Designing a minibinder against a bacterial DUF2141 protein

The target is a bacterial DUF2141 domain-containing protein, or possibly one domain of it. The site in question combines beta strands, a short helical stretch and several loops. Everything said here about structures and binding comes from computation, with nothing measured.

Target sequence: MKKITLSLLLVSSLSYATNIEINISNIKPIVGKLSIALDTKDTYNKDDKSNSVFSARKNISTSKHKIIISDVDAGTYALSIFHDVDNDNKLSTNLLGMPNEGYGFSNNVVGNFGKPTFKEASFIVNGEQETIKLNVVLIR

Starting binder, 67 residues: SSFPYNFNNAFGVLSPERARRFFRALRRAIREGDRARIRELLEMVRRAERYMIFPESFLRELREILQ

Predicted starting complex, target first:
């Protein structure tokens, strides 16, 4: 009897370190870089991304890119992507104050009165999957 | 590896100053008959409609110019 109970406990303790596969589309022009951030609730609205779960700038070679974020712990996250066409690490804006350059969020959410909220952009990593796939279509 | 500094402040309610700059540019383009510029300016409004709150005064002035 005790042997069976121990075996069940050992099996139930396993979980994955999850990879997030991000497929980014509608990248144009094919110049500049993609700035990518994976955030928790506490870091999503911070300009300084040094404490984000992941942040990177990636070179652009095609109108579609795949990016893999490895070893993500269970939790709730939001993904933000910005196409930095001018390589100035700033979001260029038009006369109305709208971004001139492509951007996107997890869930392909569009904010009502500004940037989408963390809740709107968030997704759950539960540790039960090896890979989570996200499709982000840049808004231009 | 940093995210753009101004990203969190790029959206919101259209400010009076930006509205004035936009209408100055639109009225100039109309006065000069610059059709390409007029199309470009109107496309900015179309693109912004799902992200930005346009004050009623902005929408009213836009309708008046385009009637």
């Amino acid at each position: 009897m005790k042997k069976i109970t121990l075996s069940l406990l050992l099996v139930s303790s396993l979980s994955y370190a999850t990879n997030i596969e991000i497929n980014i589309s509608n990248i144009k022009p094919i110049v500049g870089k993609l700035s990518i951030a994976l955030d928790t609730k506490d870091t999503y609205n911070k300009d300084d991304k040094s404490n984000s779960v992941f942040s990177a700038r990636k070179n652009i070679s095609t109108s579609k890119h795949k990016i893999i974020i490895s070893d993500v712990d269970a939790g709730t996250y939001a993904l933000s992507i910005f196409h930095d066409v001018d390589n100035d690490n700033k979001l260029s804006t038009n006369l109305l104050g709208m971004p001139n350059e492509g951007y996107g969020f997890s869930n392909n959410v569009v904010g009502n009165f500004g940037k989408p909220t963390f809740k709107e952009a968030s997704f759950i990593v539960n540790g039960e999957q090896e890979t989570i796939k996200l499709n982000v279509v840049l808004i231009r | 590896s940093s995210f753009p500094y101004n990203f969190n402040n790029a959206f919101g309610v259209l400010s009076p100053e930006r509205a004035r700059r936009f209408f100055r540019a639109l009225r100039r383009a109309i006065r000069e008959g610059d059709r390409a510029r007029i199309r470009e300016l109107l496309e900015m409004v179309r693109r912004a409609e799902r992200y930005m709150i346009f004050p009623e005064s902005f929408l009213r002035e836009l309708r008046e110019i385009l009637q």

Substitutions are always in the binder, and each design is built on and compared with the current lead, initially the starting sequence.

Design 1. N8G changes the binder's first helix, L14F the following loop, and M44I and R47S the third helix. The starting binder has no reliable placement on the target, so the old residues have no assignable contacts. Modeling suggests that the binder loses affinity. It remains unplaced, leaving no interface to explain the loss.

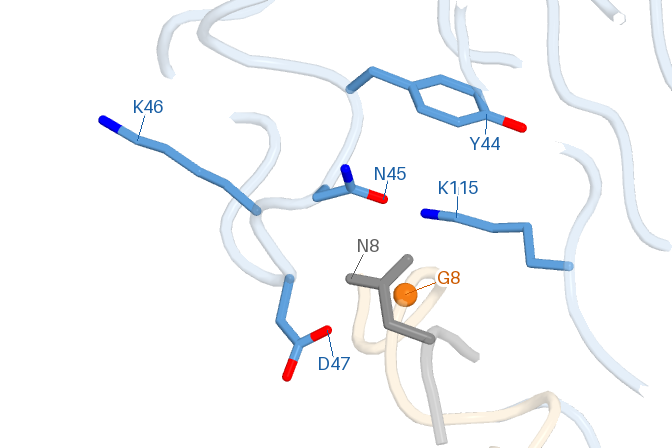
N8G near target Tyr44, Asn45 and Lys115, with the old side chain gray, the new residue orange and target residues blue. Only one of the repeated predictions is pictured each time, with dashes for its possible hydrogen bonds; the text counts only contacts that most of the models share.

Design 2. N8W and R50W put tryptophans in place of polar residues in the first and third helices, neither with a known partner. The predicted complex appears less stable than the current lead. The added aromatic surface brings no settled binding mode.

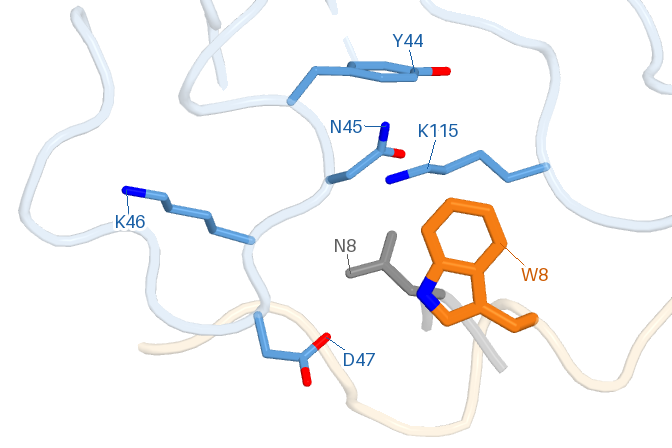
N8W with target Tyr44, Asn45, Asp47 and Lys115.

Design 3. A single change is made, P4S, replacing a first-helix proline with no established contacts. The predicted outcome for binding is essentially no change. Serine frees the backbone and offers a hydroxyl, but the binder's position stays uncertain and the lead stands.

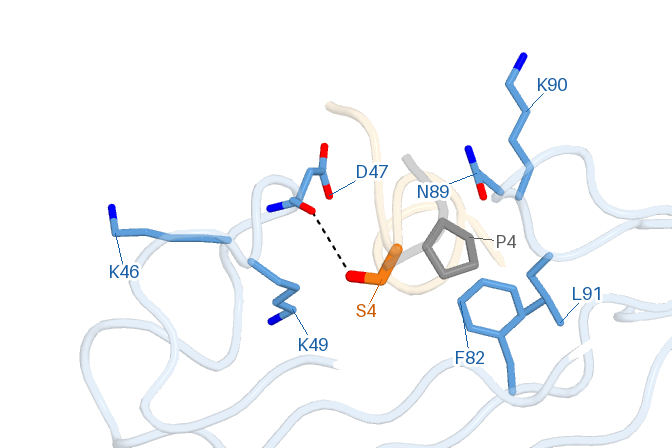
P4S with target Lys46, Asp47 and Phe82.

Design 4. This variant combines Y5F in the first helix, F11I in the next loop, and A48Q and R50F in the third helix, again with no contacts to go on. It is predicted to be affinity-lowering. Without a credible docked structure, I can't single out a cause.

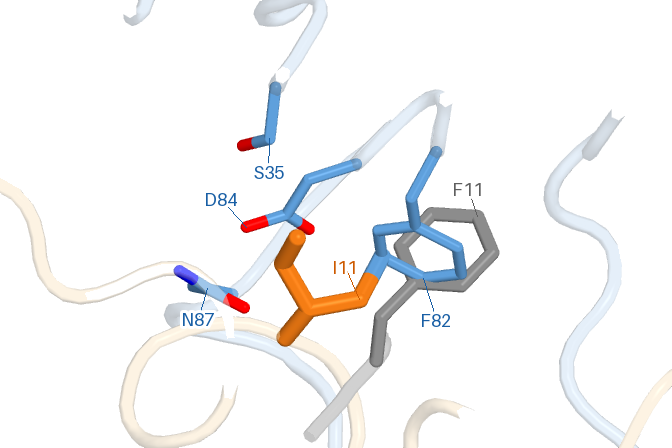
F11I with target Ser35, Phe82, Asp84 and Asn87.

Design 5. F3W, F11H and F58M replace phenylalanines in the first helix, first loop and fourth helix, while R18S shortens a second-helix arginine. None has a defined partner. My read of the prediction: probably a loss in affinity. The placement is still too uncertain to say why.

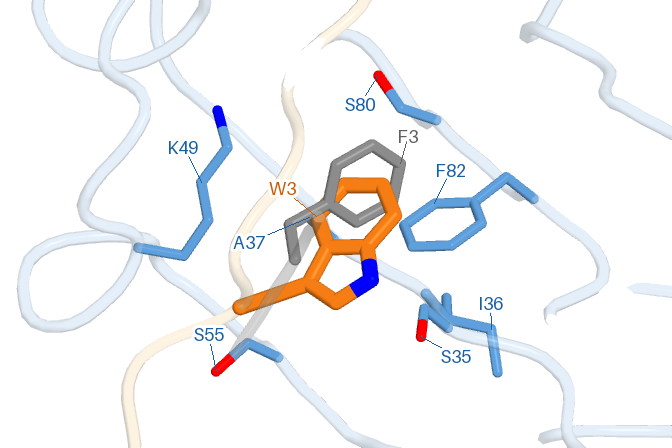
F3W with target Ser35, Ile36, Ala37 and Phe82.

Design 6. F3L and R21W alter the first two helices, and R47Q and A48E make the third more negative. The old contacts are unknown. Modeling suggests weaker binding, with no dependable interface to interpret, so the starting sequence remains the lead.

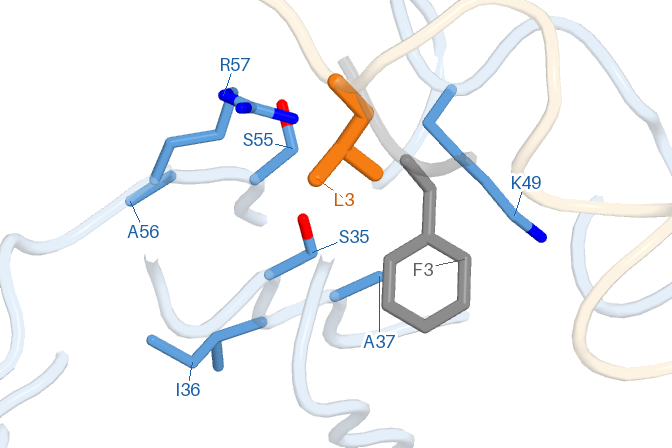
F3L with target Ser35, Ile36, Ala37 and Lys49.

Design 7. P4S returns alongside Y5N, putting small polar residues at neighboring first-helix positions with no known contacts. The predicted complex appears more stable, and this becomes the current lead. The binder now docks convincingly: its Ser4 hydrogen-bonds to the backbone of target Asp47, while its Asn5 makes a backbone-to-backbone hydrogen bond with that residue and rests on target Phe82. Since P4S alone was neutral, I infer that Y5N matters, by itself or together with the serine.

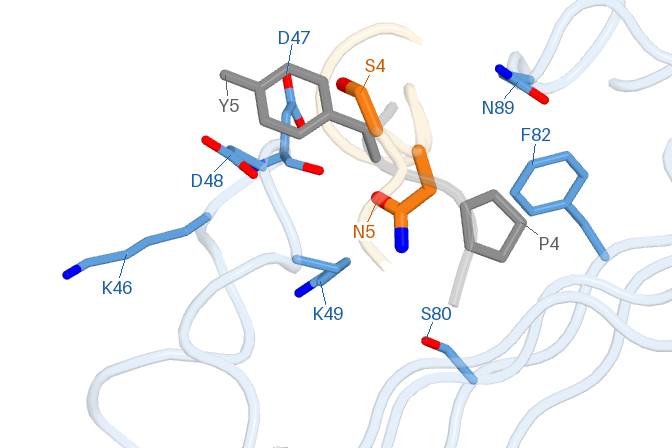
Y5N and P4S with target Lys46, Asp47 and Phe82.

Design 8. The changes are F3L, N6M, F11M and V13E. Binder Phe3 covers target Ser35, Ile36, Ala37 and nearby residues, and Asn6 only grazes target Asp47, Lys90 and Leu91. In the loop, binder Phe11 lies against target Met98, Pro99, Tyr103, Gly114 and Lys115, while Val13 has no steady partner. The predicted outcome is an improvement, and all four carry forward.

Binder Leu3 keeps the Ser35 to Ala37 patch and adds target Ser80, and Met6 packs against target Phe82 and Leu91. Binder Met11 keeps most of the old packing and a backbone hydrogen bond to target Gly97; Glu13 finds no lasting contact. Binder Ser1 gains hydrogen bonds to target Asp39 and Thr43, though Asn5 loses its earlier partners. Methionine's better reach onto a hydrophobic patch from position 6 plausibly helps, but no substitution is isolated.

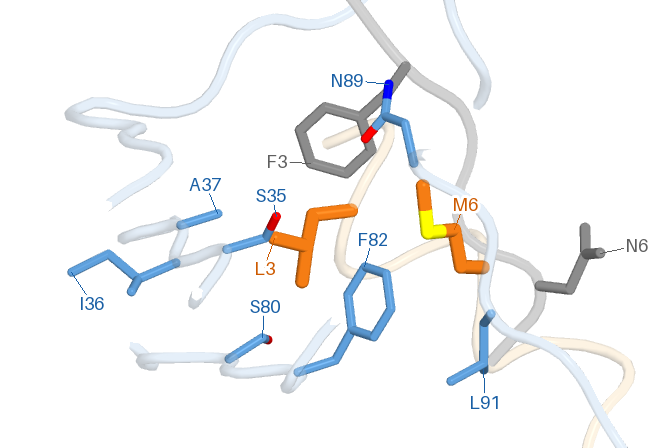
F3L and N6M with target Ile36, Ala37, Phe82 and Leu91.

Design 9. This variant carries M6N, A10F, Y51F and I53P. Binder Met6 sits on target Phe82 and Leu91, Ala10 on Pro99, third-helix Tyr51 on Met98 and Val110, and loop residue Ile53 on Phe113. It is predicted to be strongly affinity-lowering. The binder shifts, its Asn6 only brushes the hydrophobic patch, and its Ser1 loses its hydrogen bonds. Binder Phe51 and Pro53 keep their packing partners and Phe10 reaches further across the target, so that added bulk may be displacing the first helix.

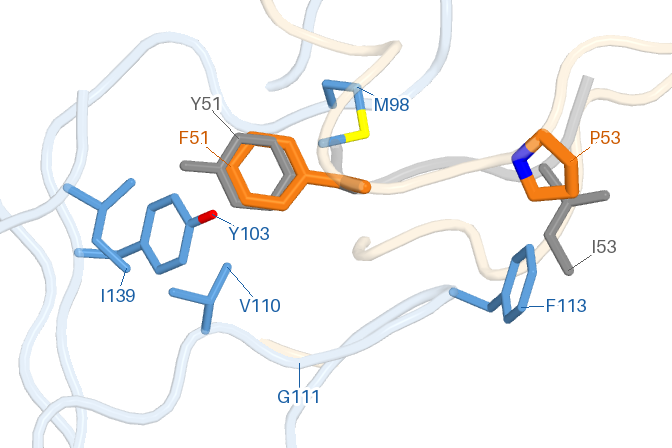
Y51F and I53P with target Met98, Val110 and Phe113.

Design 10. F7A and F54T remove aromatic rings. Binder Phe7, in the first helix, nestles among target Phe82, Leu91, Tyr103, Phe105 and Lys115, and Phe54, in a loop, leans on target Leu96. My read of the prediction: probably a loss in affinity. Binder Ala7 holds no steady contact, Thr54 merely skims target Phe113, and the binder moves, breaking its Ser1 hydrogen bonds. Lost hydrophobic packing is the likely reason.

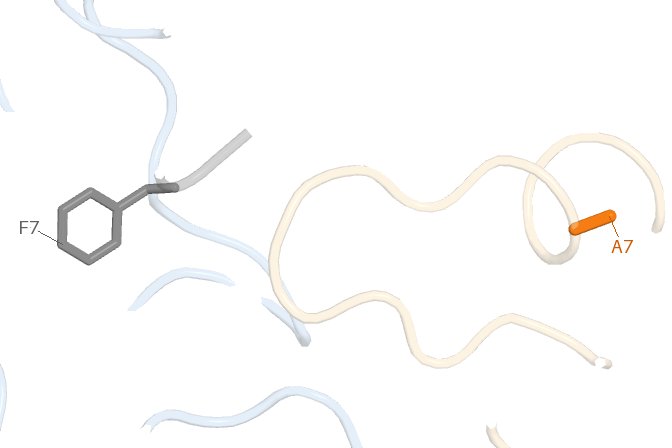
F7A, with no target residue close enough to be drawn.

Design 11. The substitutions are L3R, N5H, F22L and V45A. Binder Leu3 occupies the target strand patch around Ile36, and Asn5 hydrogen-bonds to the backbone of target Lys46. Binder Phe22 and Val45, from the second and third helices, meet target Leu96, the valine only lightly. Modeling suggests a large loss of affinity, and the docking becomes unreliable. A charge on the strand patch and thinner packing around Leu96 could both contribute.

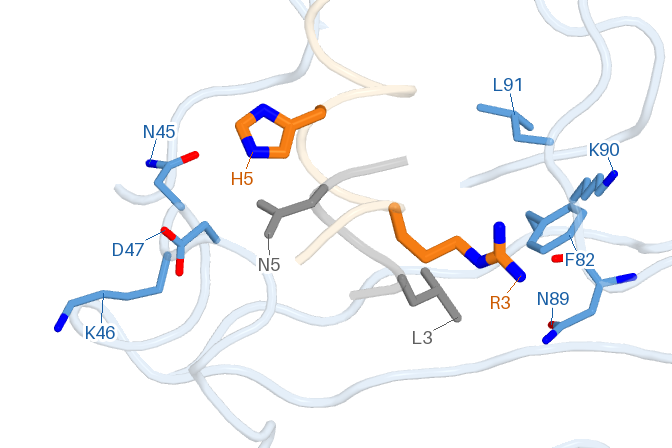
L3R and N5H with target Lys46, Asp47, Phe82 and Leu91.

Design 12. F7Y adds a hydroxyl to the ring in the target's aromatic pocket, and R37L replaces a third-helix arginine that grazes target Leu95. The predicted complex appears much less stable than the current lead, with no trustworthy placement. I suspect the pocket cannot accommodate the hydroxyl, although R37L may share the blame.

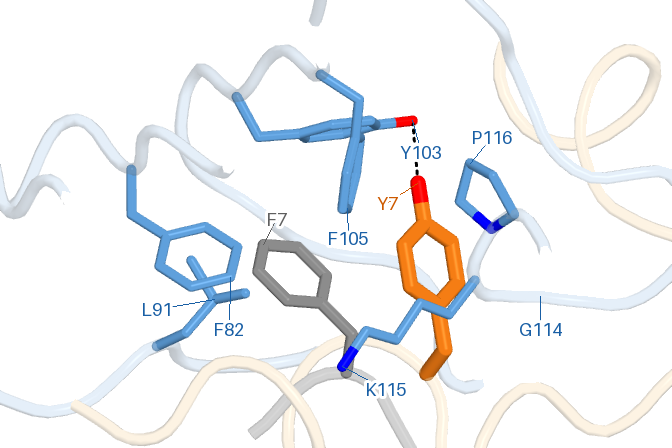
F7Y with target Phe82, Leu91, Tyr103 and Phe105.

Design 13. The only change is A48L, at a third-helix alanine that sits against target Met98. The predicted outcome for binding is a steep decline, and the binder no longer settles in one position. The helix probably approaches Met98 too closely to leave room for leucine, hydrophobic though it is.

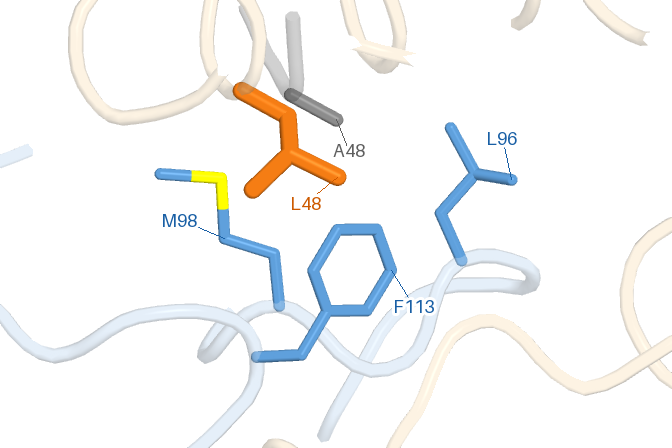
A48L with target Leu96, Met98 and Phe113.

Design 14. M11F restores the original loop residue, replacing a methionine that packs against target Met98, Pro99, Tyr103 and Gly114 and bonds to the Gly97 backbone. The variant is predicted to be affinity-preserving. Binder Phe11 gives up Gly97 and Met98 but picks up target Lys115, apparently an even trade between large hydrophobic residues. The lead keeps methionine.

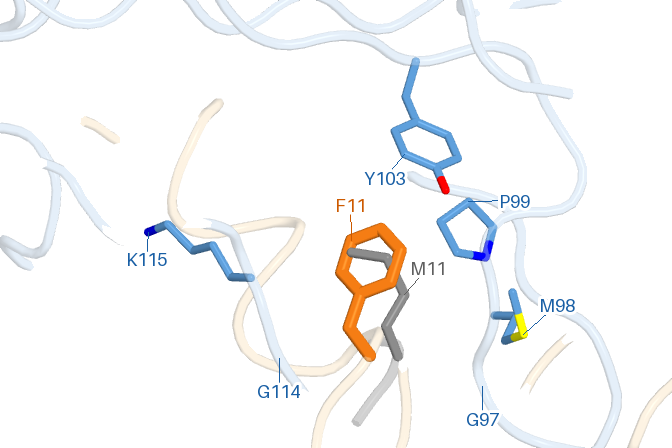
M11F with target Gly97, Pro99, Tyr103 and Lys115.

Design 15. G12N, L14N, R18T and R47Y come together. In the binder's loop, Gly12 brushes target Phe113 and Gly114, and Leu14 presses on target Leu96. Binder Arg18 lies against target Gly97, and Arg47 lightly meets target Pro99 and Arg140. My read of the prediction: probably a large loss in affinity. No reliable binding mode survives, perhaps because asparagine is a poor partner for Leu96 or the loop needs glycine's flexibility.

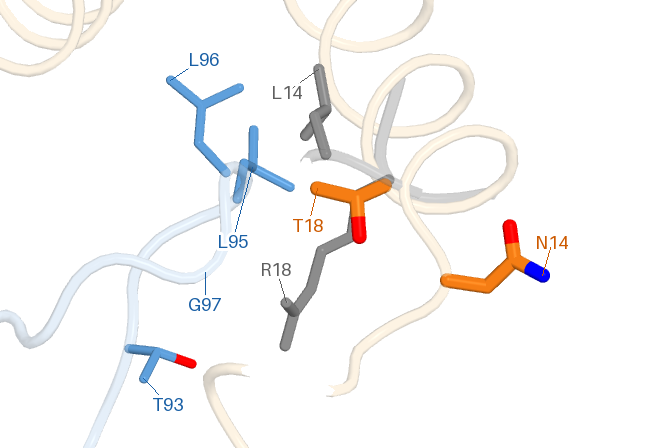
R18T and L14N with target Leu95, Leu96 and Gly97.

Design 16. L3T and M11D replace the binder's leucine on the target strands and its methionine beside target Pro99 and Tyr103. Modeling suggests that the binder loses much of its affinity, along with a well-defined placement. Both residues become shorter and more polar, and burying aspartate against nonpolar surface is likely to be especially costly.

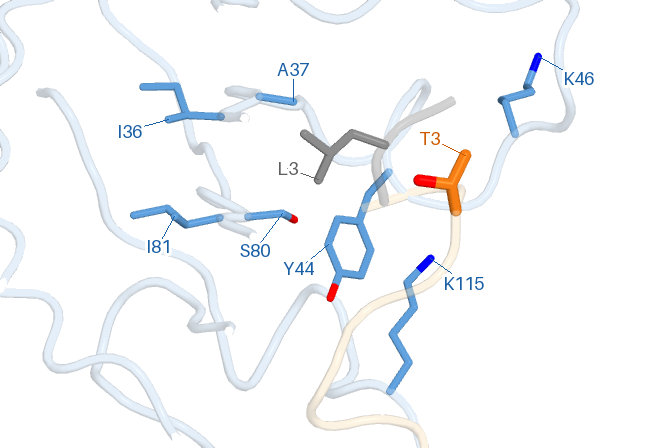
L3T with target Ile36, Ala37, Tyr44 and Ser80.

Design 17. E49R reverses the charge of a third-helix residue that just grazes target Phe113. The predicted complex appears far more stable, and this becomes the current lead. Binder Arg49 has no steady target contact, so direct interaction doesn't explain the gain. Elsewhere, binder Ser1 adds a backbone hydrogen bond to target Tyr44, Asn5 bonds to target Lys115, and Met6 reaches target Asn89. Binder Ser1 leaves target Ser52, and Ser4 loses a bond to target Asp39. The effect may be indirect, through electrostatics or the binder's own conformation.

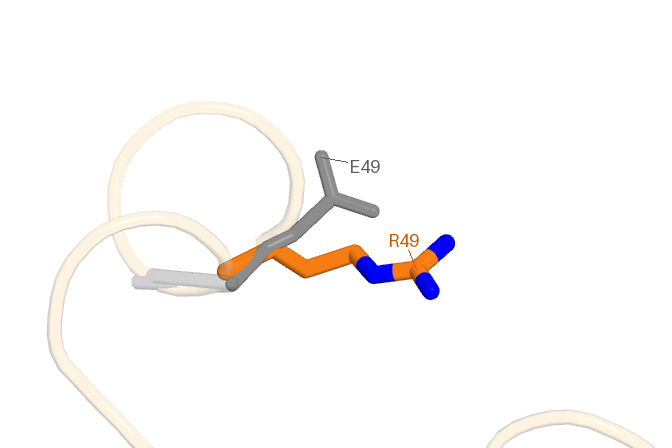
E49R, with no target residue close enough to be drawn.

Design 17 is the best overall, carrying F3L, P4S, Y5N, N6M, F11M, V13E and E49R. It has a confidently modeled interface and is predicted to bind far better than the starting sequence.

Final binder: SSLSNMFNNAMGELSPERARRFFRALRRAIREGDRARIRELLEMVRRARRYMIFPESFLRELREILQ

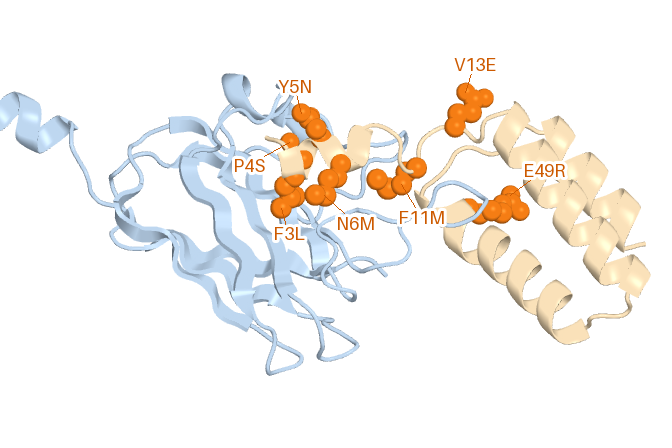
The final complex, with the target pale blue, the binder pale orange and side chains that differ from the start as orange spheres.

So what does this target want? The predictions favor a first helix that mixes hydrogen bonding with hydrophobic packing. Small polar binder residues at positions 1, 4, 5 and 8 engage target Asp39, Lys115 and the backbone of Thr43, Tyr44 and Lys46. Binder Leu3 covers the strands, Met6 meets target Phe82 and Leu91, and Phe7 fills the pocket by target Tyr103 and Phe105. Binder position 11 takes methionine or phenylalanine.

The favored design also wraps the target's Leu96 to Pro99 loop, with binder Leu14, Phe22, Val45, Met52 and Phe54 around Leu96, and Ala48 and Tyr51 against Met98. The clearest single-substitution lessons are to keep position 48 small and to prefer arginine over glutamate at 49. With less certainty, since these changes came in groups, the predictions argue against polar or charged residues at binder positions 3, 6, 11 and 14, and against shrinking Phe7 or giving it a hydroxyl.